# An antibody Fv against a FeoA family protein, side chain by side chain

The surface this antibody covers on its target, a FeoA family protein, is made of two short helices, a strand and a glycine-rich loop. Arginines and a lysine sit among methionines, leucines and an isoleucine, so the site is both positively charged and partly greasy.

Target sequence: MRLVDIPSGKSVKIIDITGGMGMRNRLAAIGIYPGATIKVVKAPPGPMIIEAAGTRLALGKGMASRIEVEEE

Starting Fv: VH: QVQLVQSGAEVKKPGSSVKVSCKASGYTSTVYEDSWVRQAPGQGLEYLGIIVPIVDKTNYNEKFKGRVTITADKSTSTAYMELSSLRSEDTAVYYCARESFASDEFGTFLYVWGQGTMVTVSS VL: DVVMTQSPLSLPVTLGQPASISCRSSQSLVYSDGNTELYWFQQRPGQSPRRLIYEVSNRDSGVPDRFSGSGSGTDFTLKISRVEAEDVGVYYCMQDTYSPPTFGQGTKLEIK

A model of the two together, with the target as the first chain:
């Protein structure tokens, strides 16, 4: 399932990210990488707010649709 | 909309350092990253490196490792690029570019660009 | 580093005619997930670069539909179906499938 589709309040485990190594490296720097657990603080509509590595991030729908997850 | 405004042109001597600033305006707080790219006169584009200010993480092109330092001041939404041990071949326009993770457009890498800063290295 | 090679380096075109710019990479840009991080930029005279195309074929918002990108593997093309005066400038391909990001040497498009 895609991160963009996860409801508010859920924690998810990242399975994969679609994109090149550059995109993966940039996302990994902020705690978004395969095997990481993140929390959806606020789902769309509007920017998605997640908590990754203790930091809250605003994430756009395009990028969130590239992140494959599974519910914990 | 986000605008990136860079510091003014600089003339430097070989062996010195330069520090170029890039300030974002018209944008409220989001997680973003700033890249630096340069262009020698009449030449193509060359990638220098990137910073993710919220976690203070950098990644440099190995060609410039040891000479380039990229920093940020989150409180002013300003990124800085410092290039040391300047040589004449470092004469270029230096650009900052920003990616915002909050954009609904997919693939925001190098989407917003500053106006460029001319750095001239001459004796 | 991945080397990006553009051709032609200079492209004089008559207004209203098509233009085609080639970009070739030193290795396949198809990542293990099937995605290709290939970008096209336009730099008009005296201006900062502007991104036109991301991920091979996707136009950015506000880019005219006369611009199209295509290709796979190591071979990529930017096409302009009918060149307009405002299209004058230098065009760069760039890859970000592998670090560091690398640019082609540029193609200068001029109206003849």
């Amino acid at each position: 399932m895609r991160l963009v589709d996860i409801p508010s309040g859920k924690s998810v485990k990242i399975i994969d990210i679609t994109g090149g190594m550059g995109m993966r490296n940039r996302l990994a720097a902020i705690g978004i990488y395969p095997g990481a657990t993140i929390k959806v603080v606020k789902a769309p509509p509007g920017p998605m707010i997640i908590e990754a590595a203790g930091t809250r991030l605003a994430l756009g729908k395009g990028m969130a649709s590239r992140i494959e997850v599974e519910e914990e | 909309q986000v605008q990136l405004v860079q510091s003014g042109a600089e003339v430097k001597k070989p062996g010195s350092s330069v520090k170029v600033s890039c300030k974002a305006s018209g944008y409220t707080s989001t997680v973003y990253e700033d890249s630096w790219v340069r262009q020698a006169p009449g030449q193509g584009l060359e990638y220098l490196g990137i910073i993710v200010p919220i976690v203070d993480k950098t990644n440099y092109n190995e060609k410039f490792k040891g000479r380039v330092t990229i920093t940020a001041d989150k409180s002013t939404s300003t990124a800085y690029m410092e290039l040391s041990s300047l040589r004449s071949e470092d004469t270029a326009v230096y650009y900052c570019a920003r990616e915002s993770f909050a954009s609904d457009e997919f693939g925001t890498f190098l989407y917003v660009w500053g106006q460029g800063t001319m750095v001239t290295v001459s004796s | 580093d991945v080397v990006m090679t553009q051709s032609p380096l200079s492209l004089p075109v008559t207004l209203g005619q098509p233009a085609s710019i080639s970009c070739r990479s030193s290795q396949s840009l198809v990542y293990s997930d099937g995605n290709t991080e290939l970008y096209w930029f336009q730099q008009r005279p005296g201006q900062s670069p502007r991104r036109l195309i991301y991920e091979v074929s996707n136009r950015d918002s506000g880019v005219p539909d006369r611009f199209s990108g295509s290709g796979s593997g190591t071979d990529f093309t930017l096409k302009i179906s009918r060149v307009e005066a405002e299209d004058v400038g230098v065009y760069y391909c760039m890859q970000d499938t592998y670090s560091p990001p690398t640019f082609g040497q540029g193609t200068k498009l001029e109206i003849k």

Every structure here, and every verdict on whether a mutation helps or hurts binding, is computed rather than measured. Residues are numbered sequentially along each chain, without an antibody numbering scheme. Each mutant is built on the running best, initially the starting Fv, and compared with it.

## The CDR3 loops and the surroundings of target R26

With heavy-chain S103T in place, predicted binding falls. The original serine, in CDR-H3, only grazes target G60 and K61. Threonine keeps the hydroxyl and adds a methyl group close to the backbone, which the loop may accommodate poorly. The mutant cannot be placed reliably on the target, however, so the cause stays open.

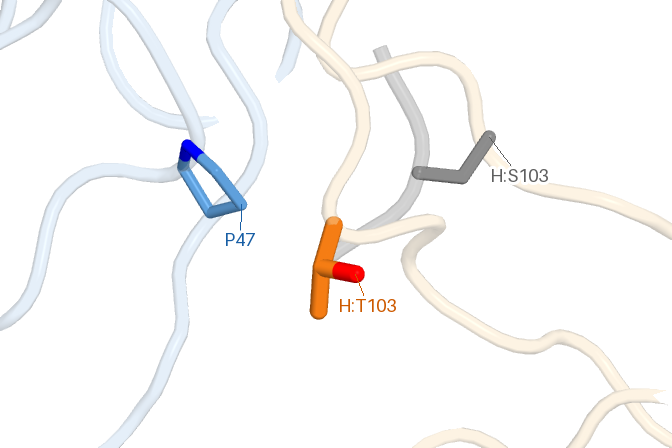
Heavy-chain S103T overlaid on the earlier design's pose near target P47, with the old side chain in gray, the new one in orange and the target in blue. Here and below, any dashes link polar atoms that lie close in one sampled model; the description keeps to bonds found in a majority of the models.

The light-chain E37Y/D96E mutant is predicted to bind less strongly. In the starting Fv, light-chain E37 in CDR-L1 rests against target G19, and light-chain D96 in CDR-L3 forms a salt bridge with target R26. A tyrosine may crowd the glycine loop, and a longer acid may overshoot the arginine. There is no dependable model of the new complex, and the two effects cannot be separated.

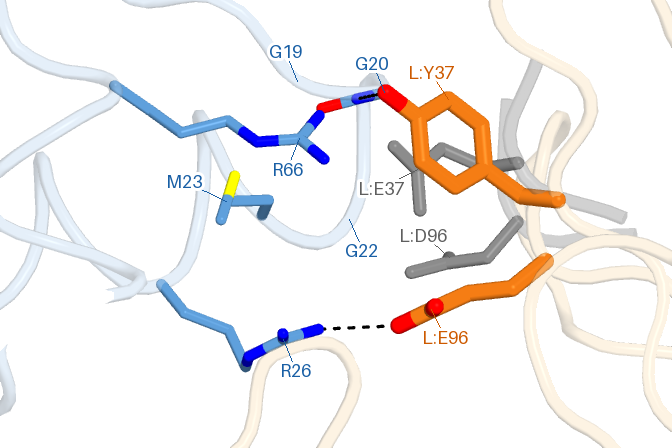
Light-chain E37Y/D96E with target G19, G20, G22, M23, R26 and R66.

Upon heavy-chain F109S, the complex is expected to form less readily. This CDR-H3 phenylalanine lies against target R26, and an aromatic face is a good partner for arginine's flat guanidinium group and aliphatic stem. Serine is presumably too small to stand in, although the mutant's position on the target is uncertain. The starting Fv remains the running best.

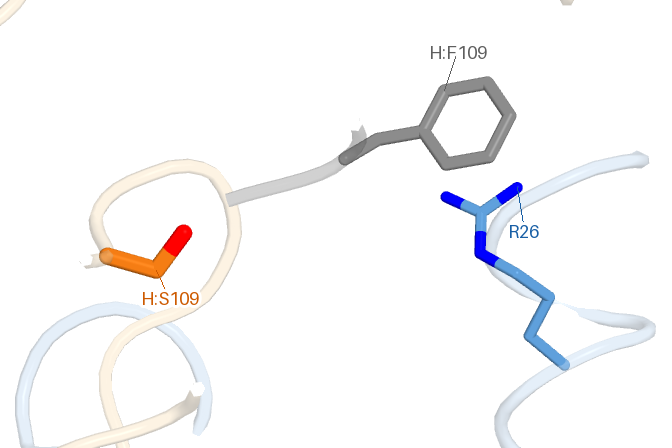
Heavy-chain F109S overlaid on the earlier design's pose, beside target R26.

## The hydrophobic patch around target I30

Carrying heavy-chain V52F/Y111K, the Fv is predicted to bind better than the running best. The valine in CDR-H2 only just reaches target A29 and I30, whereas phenylalanine settles against both and extends to target R26. Around that arginine, heavy-chain E99 makes closer contact and heavy-chain E33 loses its salt bridge.

Heavy-chain position 111 makes no lasting contact as either tyrosine or lysine. The ring filling space beside the helix is therefore the likelier explanation, though neither mutation is tested alone. Both are carried forward.

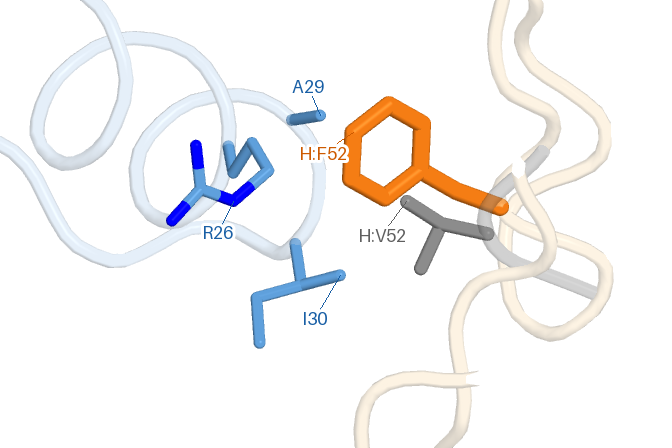
Heavy-chain V52F with target R26, A29 and I30.

The heavy-chain F101E/F109M form is predicted to grip the target far less tightly. Heavy-chain F101 nestles among target R26, L27, I30 and M63 while its backbone hydrogen-bonds to that of target G60. Glutamate would bring a charge into this largely oily pocket, just as methionine removes the other CDR-H3 ring beside target R26. Either could be costly, and no trustworthy structure shows how the mutant responds.

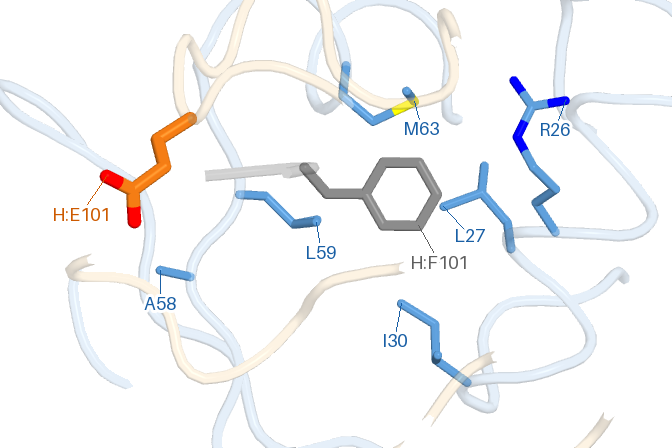
Heavy-chain F101E overlaid on the earlier design's pose, among target R26, L27, I30 and M63.

Under heavy-chain S103T and light-chain S99A, computed affinity moves downward. The threonine brushes target G60 and K61, and the alanine gives up serine's faint contact with target N25. Elsewhere, packing is lost between heavy-chain E99 and target R26 and between heavy-chain F106 and target M23, while new contacts appear at target L59 and M21. This mixed exchange offers no clear cause, but the result agrees with that of S103T alone.

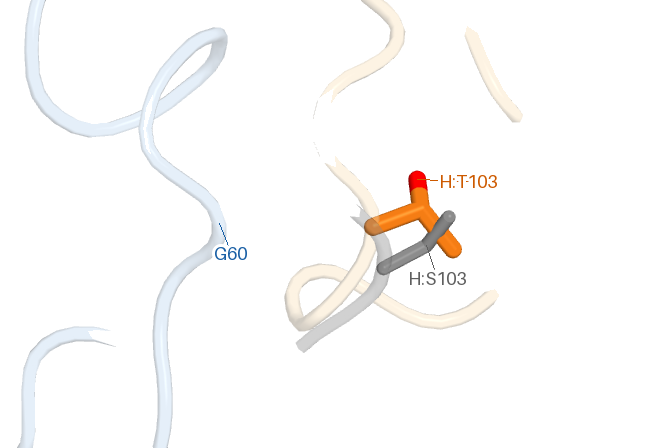
Heavy-chain S103T beside target G60.

With heavy-chain F101Y in place, modelled binding drops. The backbone hydrogen bond to target G60 survives, as do contacts with target I30 and M63, but the ring leaves target R26 and L27 for L57 and L59. Its neighbour, heavy-chain A102, slides from target A58 to P47. A single added hydroxyl seems enough to reseat the ring, suggesting that this pocket prefers a wholly nonpolar occupant.

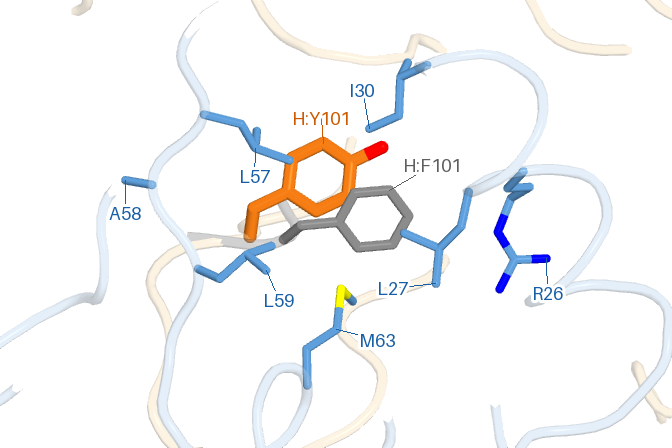
Heavy-chain F101Y among target R26, L27, I30, L57, L59 and M63.

## Along CDR-L3 and CDR-H3

The light-chain Y98R mutant is expected to bind less strongly. Neither the tyrosine nor the arginine at this CDR-L3 position holds a steady contact with the target, so contacts do not explain the loss. Extra positive charge near an already basic surface is one possibility.

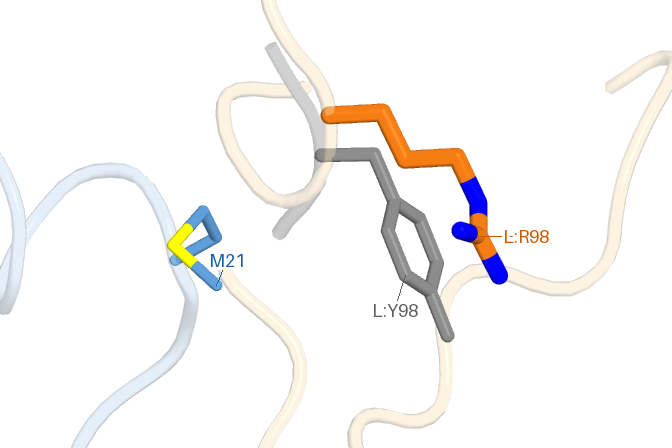
Light-chain Y98R near target M21.

Upon heavy-chain D104R, the complex is predicted to form far less readily. In the running best, the aspartate sits lightly against target G60, K61 and G62, where a helix begins. An acid suits both a nearby lysine and the partial positive charge at a helix's amino end, while a long, positive arginine suits neither. That reading is an inference, since the mutant finds no well-defined placement.

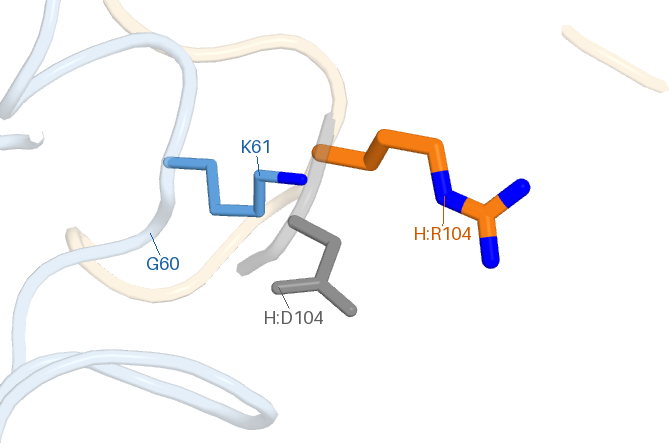
Heavy-chain D104R beside target G60 and K61.

Carrying heavy-chain E99T, the Fv shows impaired binding in the computation. The glutamate at the base of CDR-H3 lies against target R26 and forms a salt bridge with it. Threonine, shorter and neutral, makes no persistent contact with the target at all. The lost charge pairing is the simplest explanation.

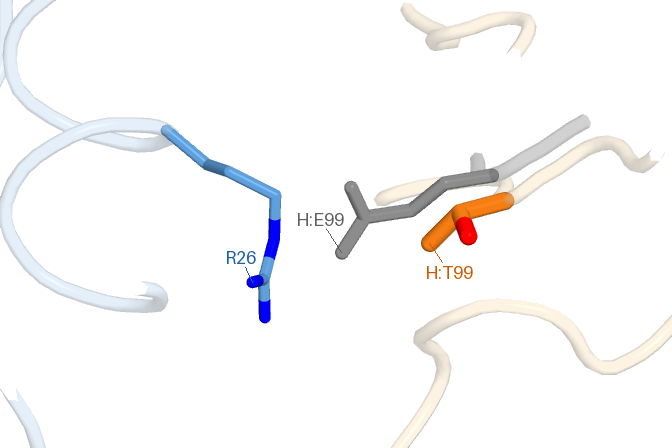
Heavy-chain E99T with target R26.

The heavy-chain F109I form is expected to hold the target far less tightly. Isoleucine is hydrophobic like the phenylalanine that leans on target R26, but it is branched and has no flat face. Its own contacts cannot be modelled with confidence. Taken with the serine result, this suggests that the position needs the shape of a ring and that greasiness alone is not enough.

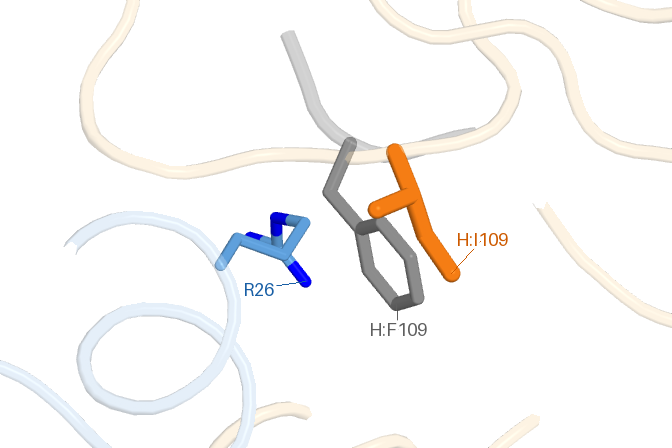
Heavy-chain F109I with target R26.

Under heavy-chain G107N, predicted affinity moves upward. The glycine has no stable contact, whereas asparagine reaches the edges of target M23 and R66. Next door, heavy-chain F106 stops resting on those residues and instead makes a backbone hydrogen bond to target R66. Light-chain S99 also gains a hydrogen bond to target N25.

The new side chain touches so little that the benefit may come from how it resettles the loop. G107N joins V52F/Y111K in the running best.

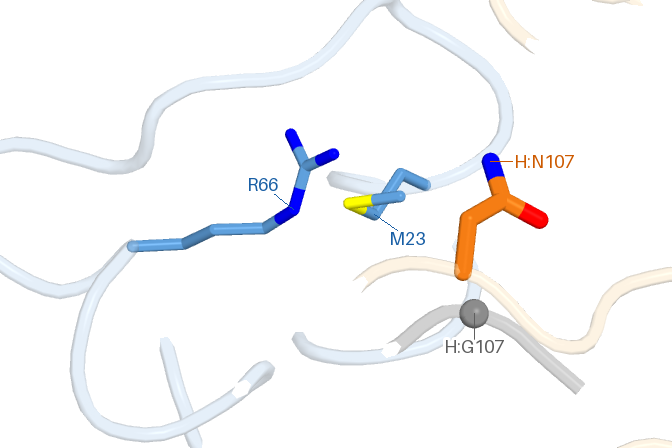
Heavy-chain G107N with target M23 and R66.

## The target's strand and second helix

With heavy-chain F52N/I54R in place, computed binding falls steeply. The arginine keeps isoleucine's contact with target L57 and adds a hydrogen bond to the backbone of target R56. The asparagine, though, merely skims target A29 and I30 and no longer reaches R26. Heavy-chain V55 also lets go of target I30, and heavy-chain V31 and A102 lose target A58. The new bond apparently cannot repay so much lost packing, although each mutation's share is unknown.

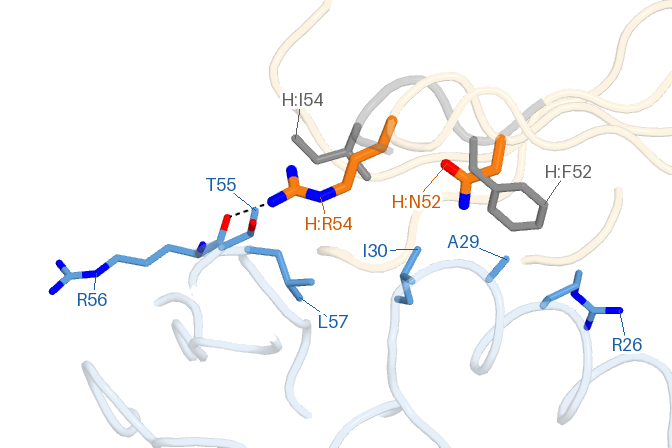
Heavy-chain F52N/I54R with target R26, A29, I30, T55, R56 and L57.

The heavy-chain F106T mutant is predicted to bind more strongly. Threonine does what phenylalanine does in the running best, touching target G62 and making the backbone hydrogen bond to target R66. Across the interface, light-chain D33 gains a hydrogen bond to the backbone of target G20, and light-chain E37 closes onto target G19. The ring appears dispensable here, and a smaller residue may let CDR-L1 sit closer. This mutation is kept.

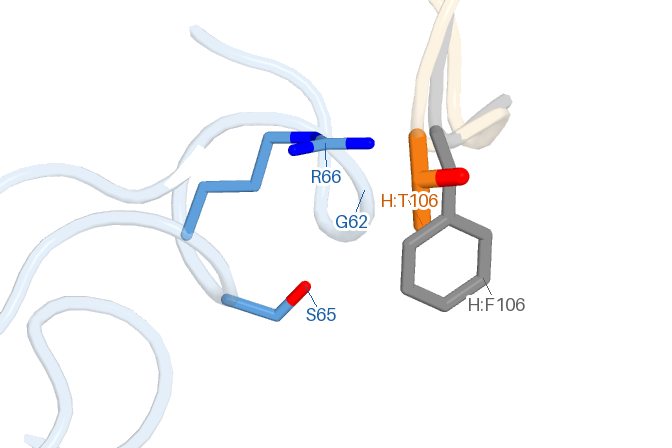
Heavy-chain F106T with target G62, S65 and R66.

Upon heavy-chain V31T/S100D, the modelled complex forms more readily. In CDR-H1, threonine preserves valine's fit against target L57 and A58 and adds a hydrogen bond to the A58 backbone. It has nearly valine's shape but carries a hydroxyl, a useful combination beside a strand with an available backbone group.

Heavy-chain position 100 has no sustained target contact before or after, though its new charge could still matter, so the credit belongs to the pair. Other contacts shift both ways: heavy-chain E33, K57 and A102 gain packing on target R26, A29 and P47, respectively, while heavy-chain F101 leaves target R26 and hydrogen bonds to target K61 and G20 disappear. Both mutations enter the running best.

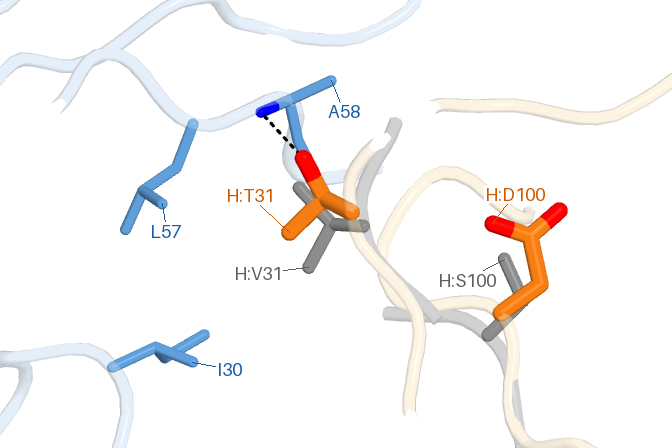
Heavy-chain V31T/S100D with target I30, L57 and A58.

## Across the heavy-chain and light-chain footprints

Carrying heavy-chain E99K/F109Q, the Fv is expected to bind less well than the running best. Lysine gives up the salt bridge with target R26 and only brushes target M23 and M63, while glutamine keeps a trace of the ring's contact with that arginine. Heavy-chain E33 picks up a salt bridge to target R26, and light-chain E37 bonds to the backbone of target M23. These may cushion the loss, but the direction matches the earlier mutations at both positions.

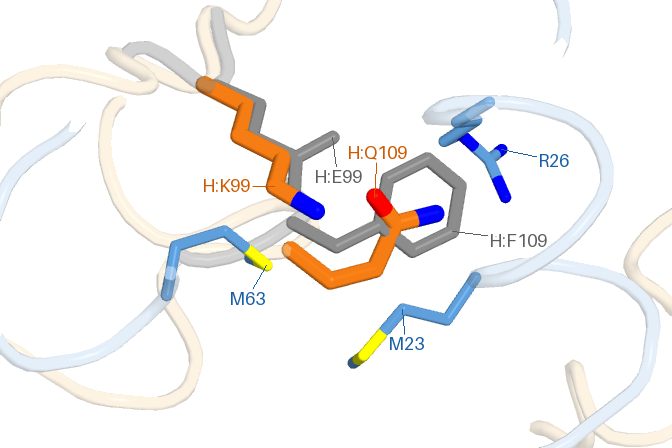
Heavy-chain E99K/F109Q with target M23, R26 and M63.

The form with heavy-chain F52I and light-chain E37R is predicted to grip the target far less tightly. Isoleucine keeps only target I30 from the patch that phenylalanine covers. The arginine touches target G19 and M23 and bonds to the G19 backbone, replacing glutamate's hold on target G20, but it brings positive charge close to target R26 and R66. Heavy-chain T106 also loses its bond to target R66. Repulsion and poorer packing plausibly both contribute.

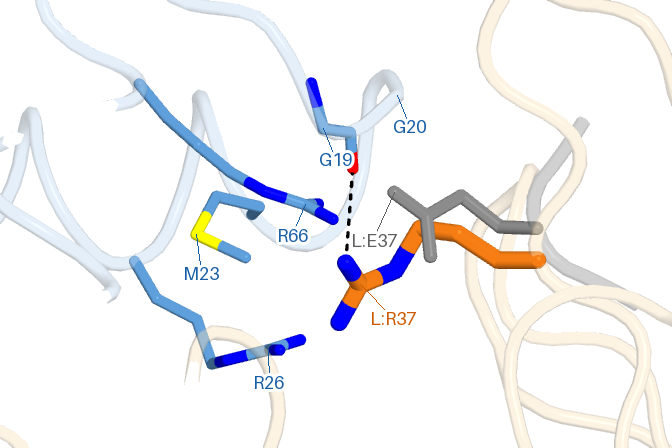
Light-chain E37R with target G19, G20, M23, R26 and R66.

Under heavy-chain A102R and light-chain Y31L, expected affinity moves downward. The arginine touches target P47 and A58 just as alanine does. The leucine keeps target G20 and M21 but misses R24, which tyrosine reaches. Light-chain hydrogen bonds to target G19, M21 and N25 are lost, while heavy-chain bonds to target K61 and R66 appear. A loosened light chain may be responsible, though the added positive charge cannot be ruled out. Neither mutation is kept.

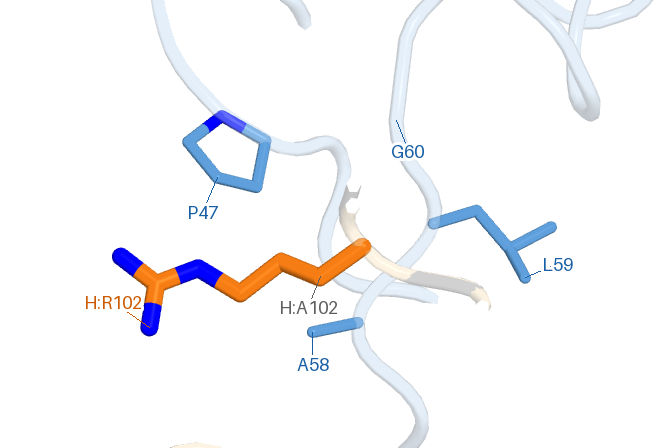
Heavy-chain A102R with target P47, A58, L59 and G60.

## The whole interface

The best design overall carries heavy-chain V31T/V52F/S100D/F106T/G107N/Y111K with an unchanged light chain. It is predicted to bind far better than the starting Fv, and its interface is modelled with confidence.

Final Fv: VH: QVQLVQSGAEVKKPGSSVKVSCKASGYTSTTYEDSWVRQAPGQGLEYLGIIFPIVDKTNYNEKFKGRVTITADKSTSTAYMELSSLRSEDTAVYYCAREDFASDETNTFLKVWGQGTMVTVSS VL: DVVMTQSPLSLPVTLGQPASISCRSSQSLVYSDGNTELYWFQQRPGQSPRRLIYEVSNRDSGVPDRFSGSGSGTDFTLKISRVEAEDVGVYYCMQDTYSPPTFGQGTKLEIK

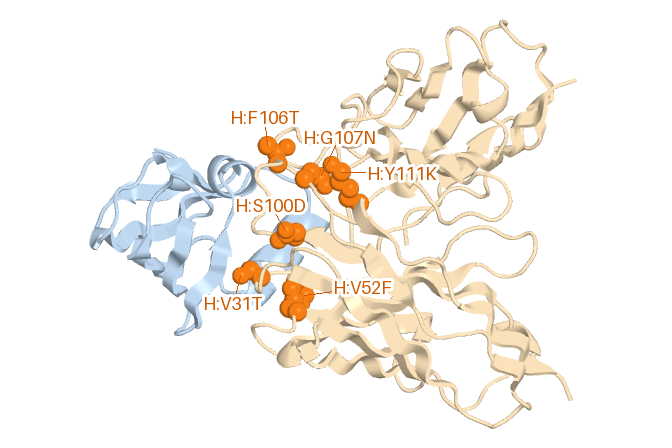
The whole final complex, with the target in pale blue, the binder in pale orange and the side chains that differ from the start as orange spheres.

The predictions favor a binder that surrounds target R26 with acids and aromatic rings. Heavy-chain E99 and light-chain D96 supply the salt bridges, and heavy-chain F52 and F109 supply the rings. Beside them, the pocket of target L27, I30 and M63 is best served, among the residues tried, by phenylalanine at heavy-chain 101.

Around that centre, the favored side chains are mostly compact and polar: threonine at heavy-chain 31 for the target's strand, serine at heavy-chain 103, and threonine and asparagine at heavy-chain 106 and 107 near target G62 and M23. The preferred design also gives the outer basic residues acidic neighbours, with heavy-chain D104 by target K61, light-chain D33 by target R24 and light-chain E55 by target R66. Light-chain Y31 and E37 cover the target's glycine loop.

The predictions argue against removing the rings beside target R26, adding polarity at heavy-chain 101 or branching at heavy-chain 103, and replacing an interface acid with arginine or lysine against this positively charged surface.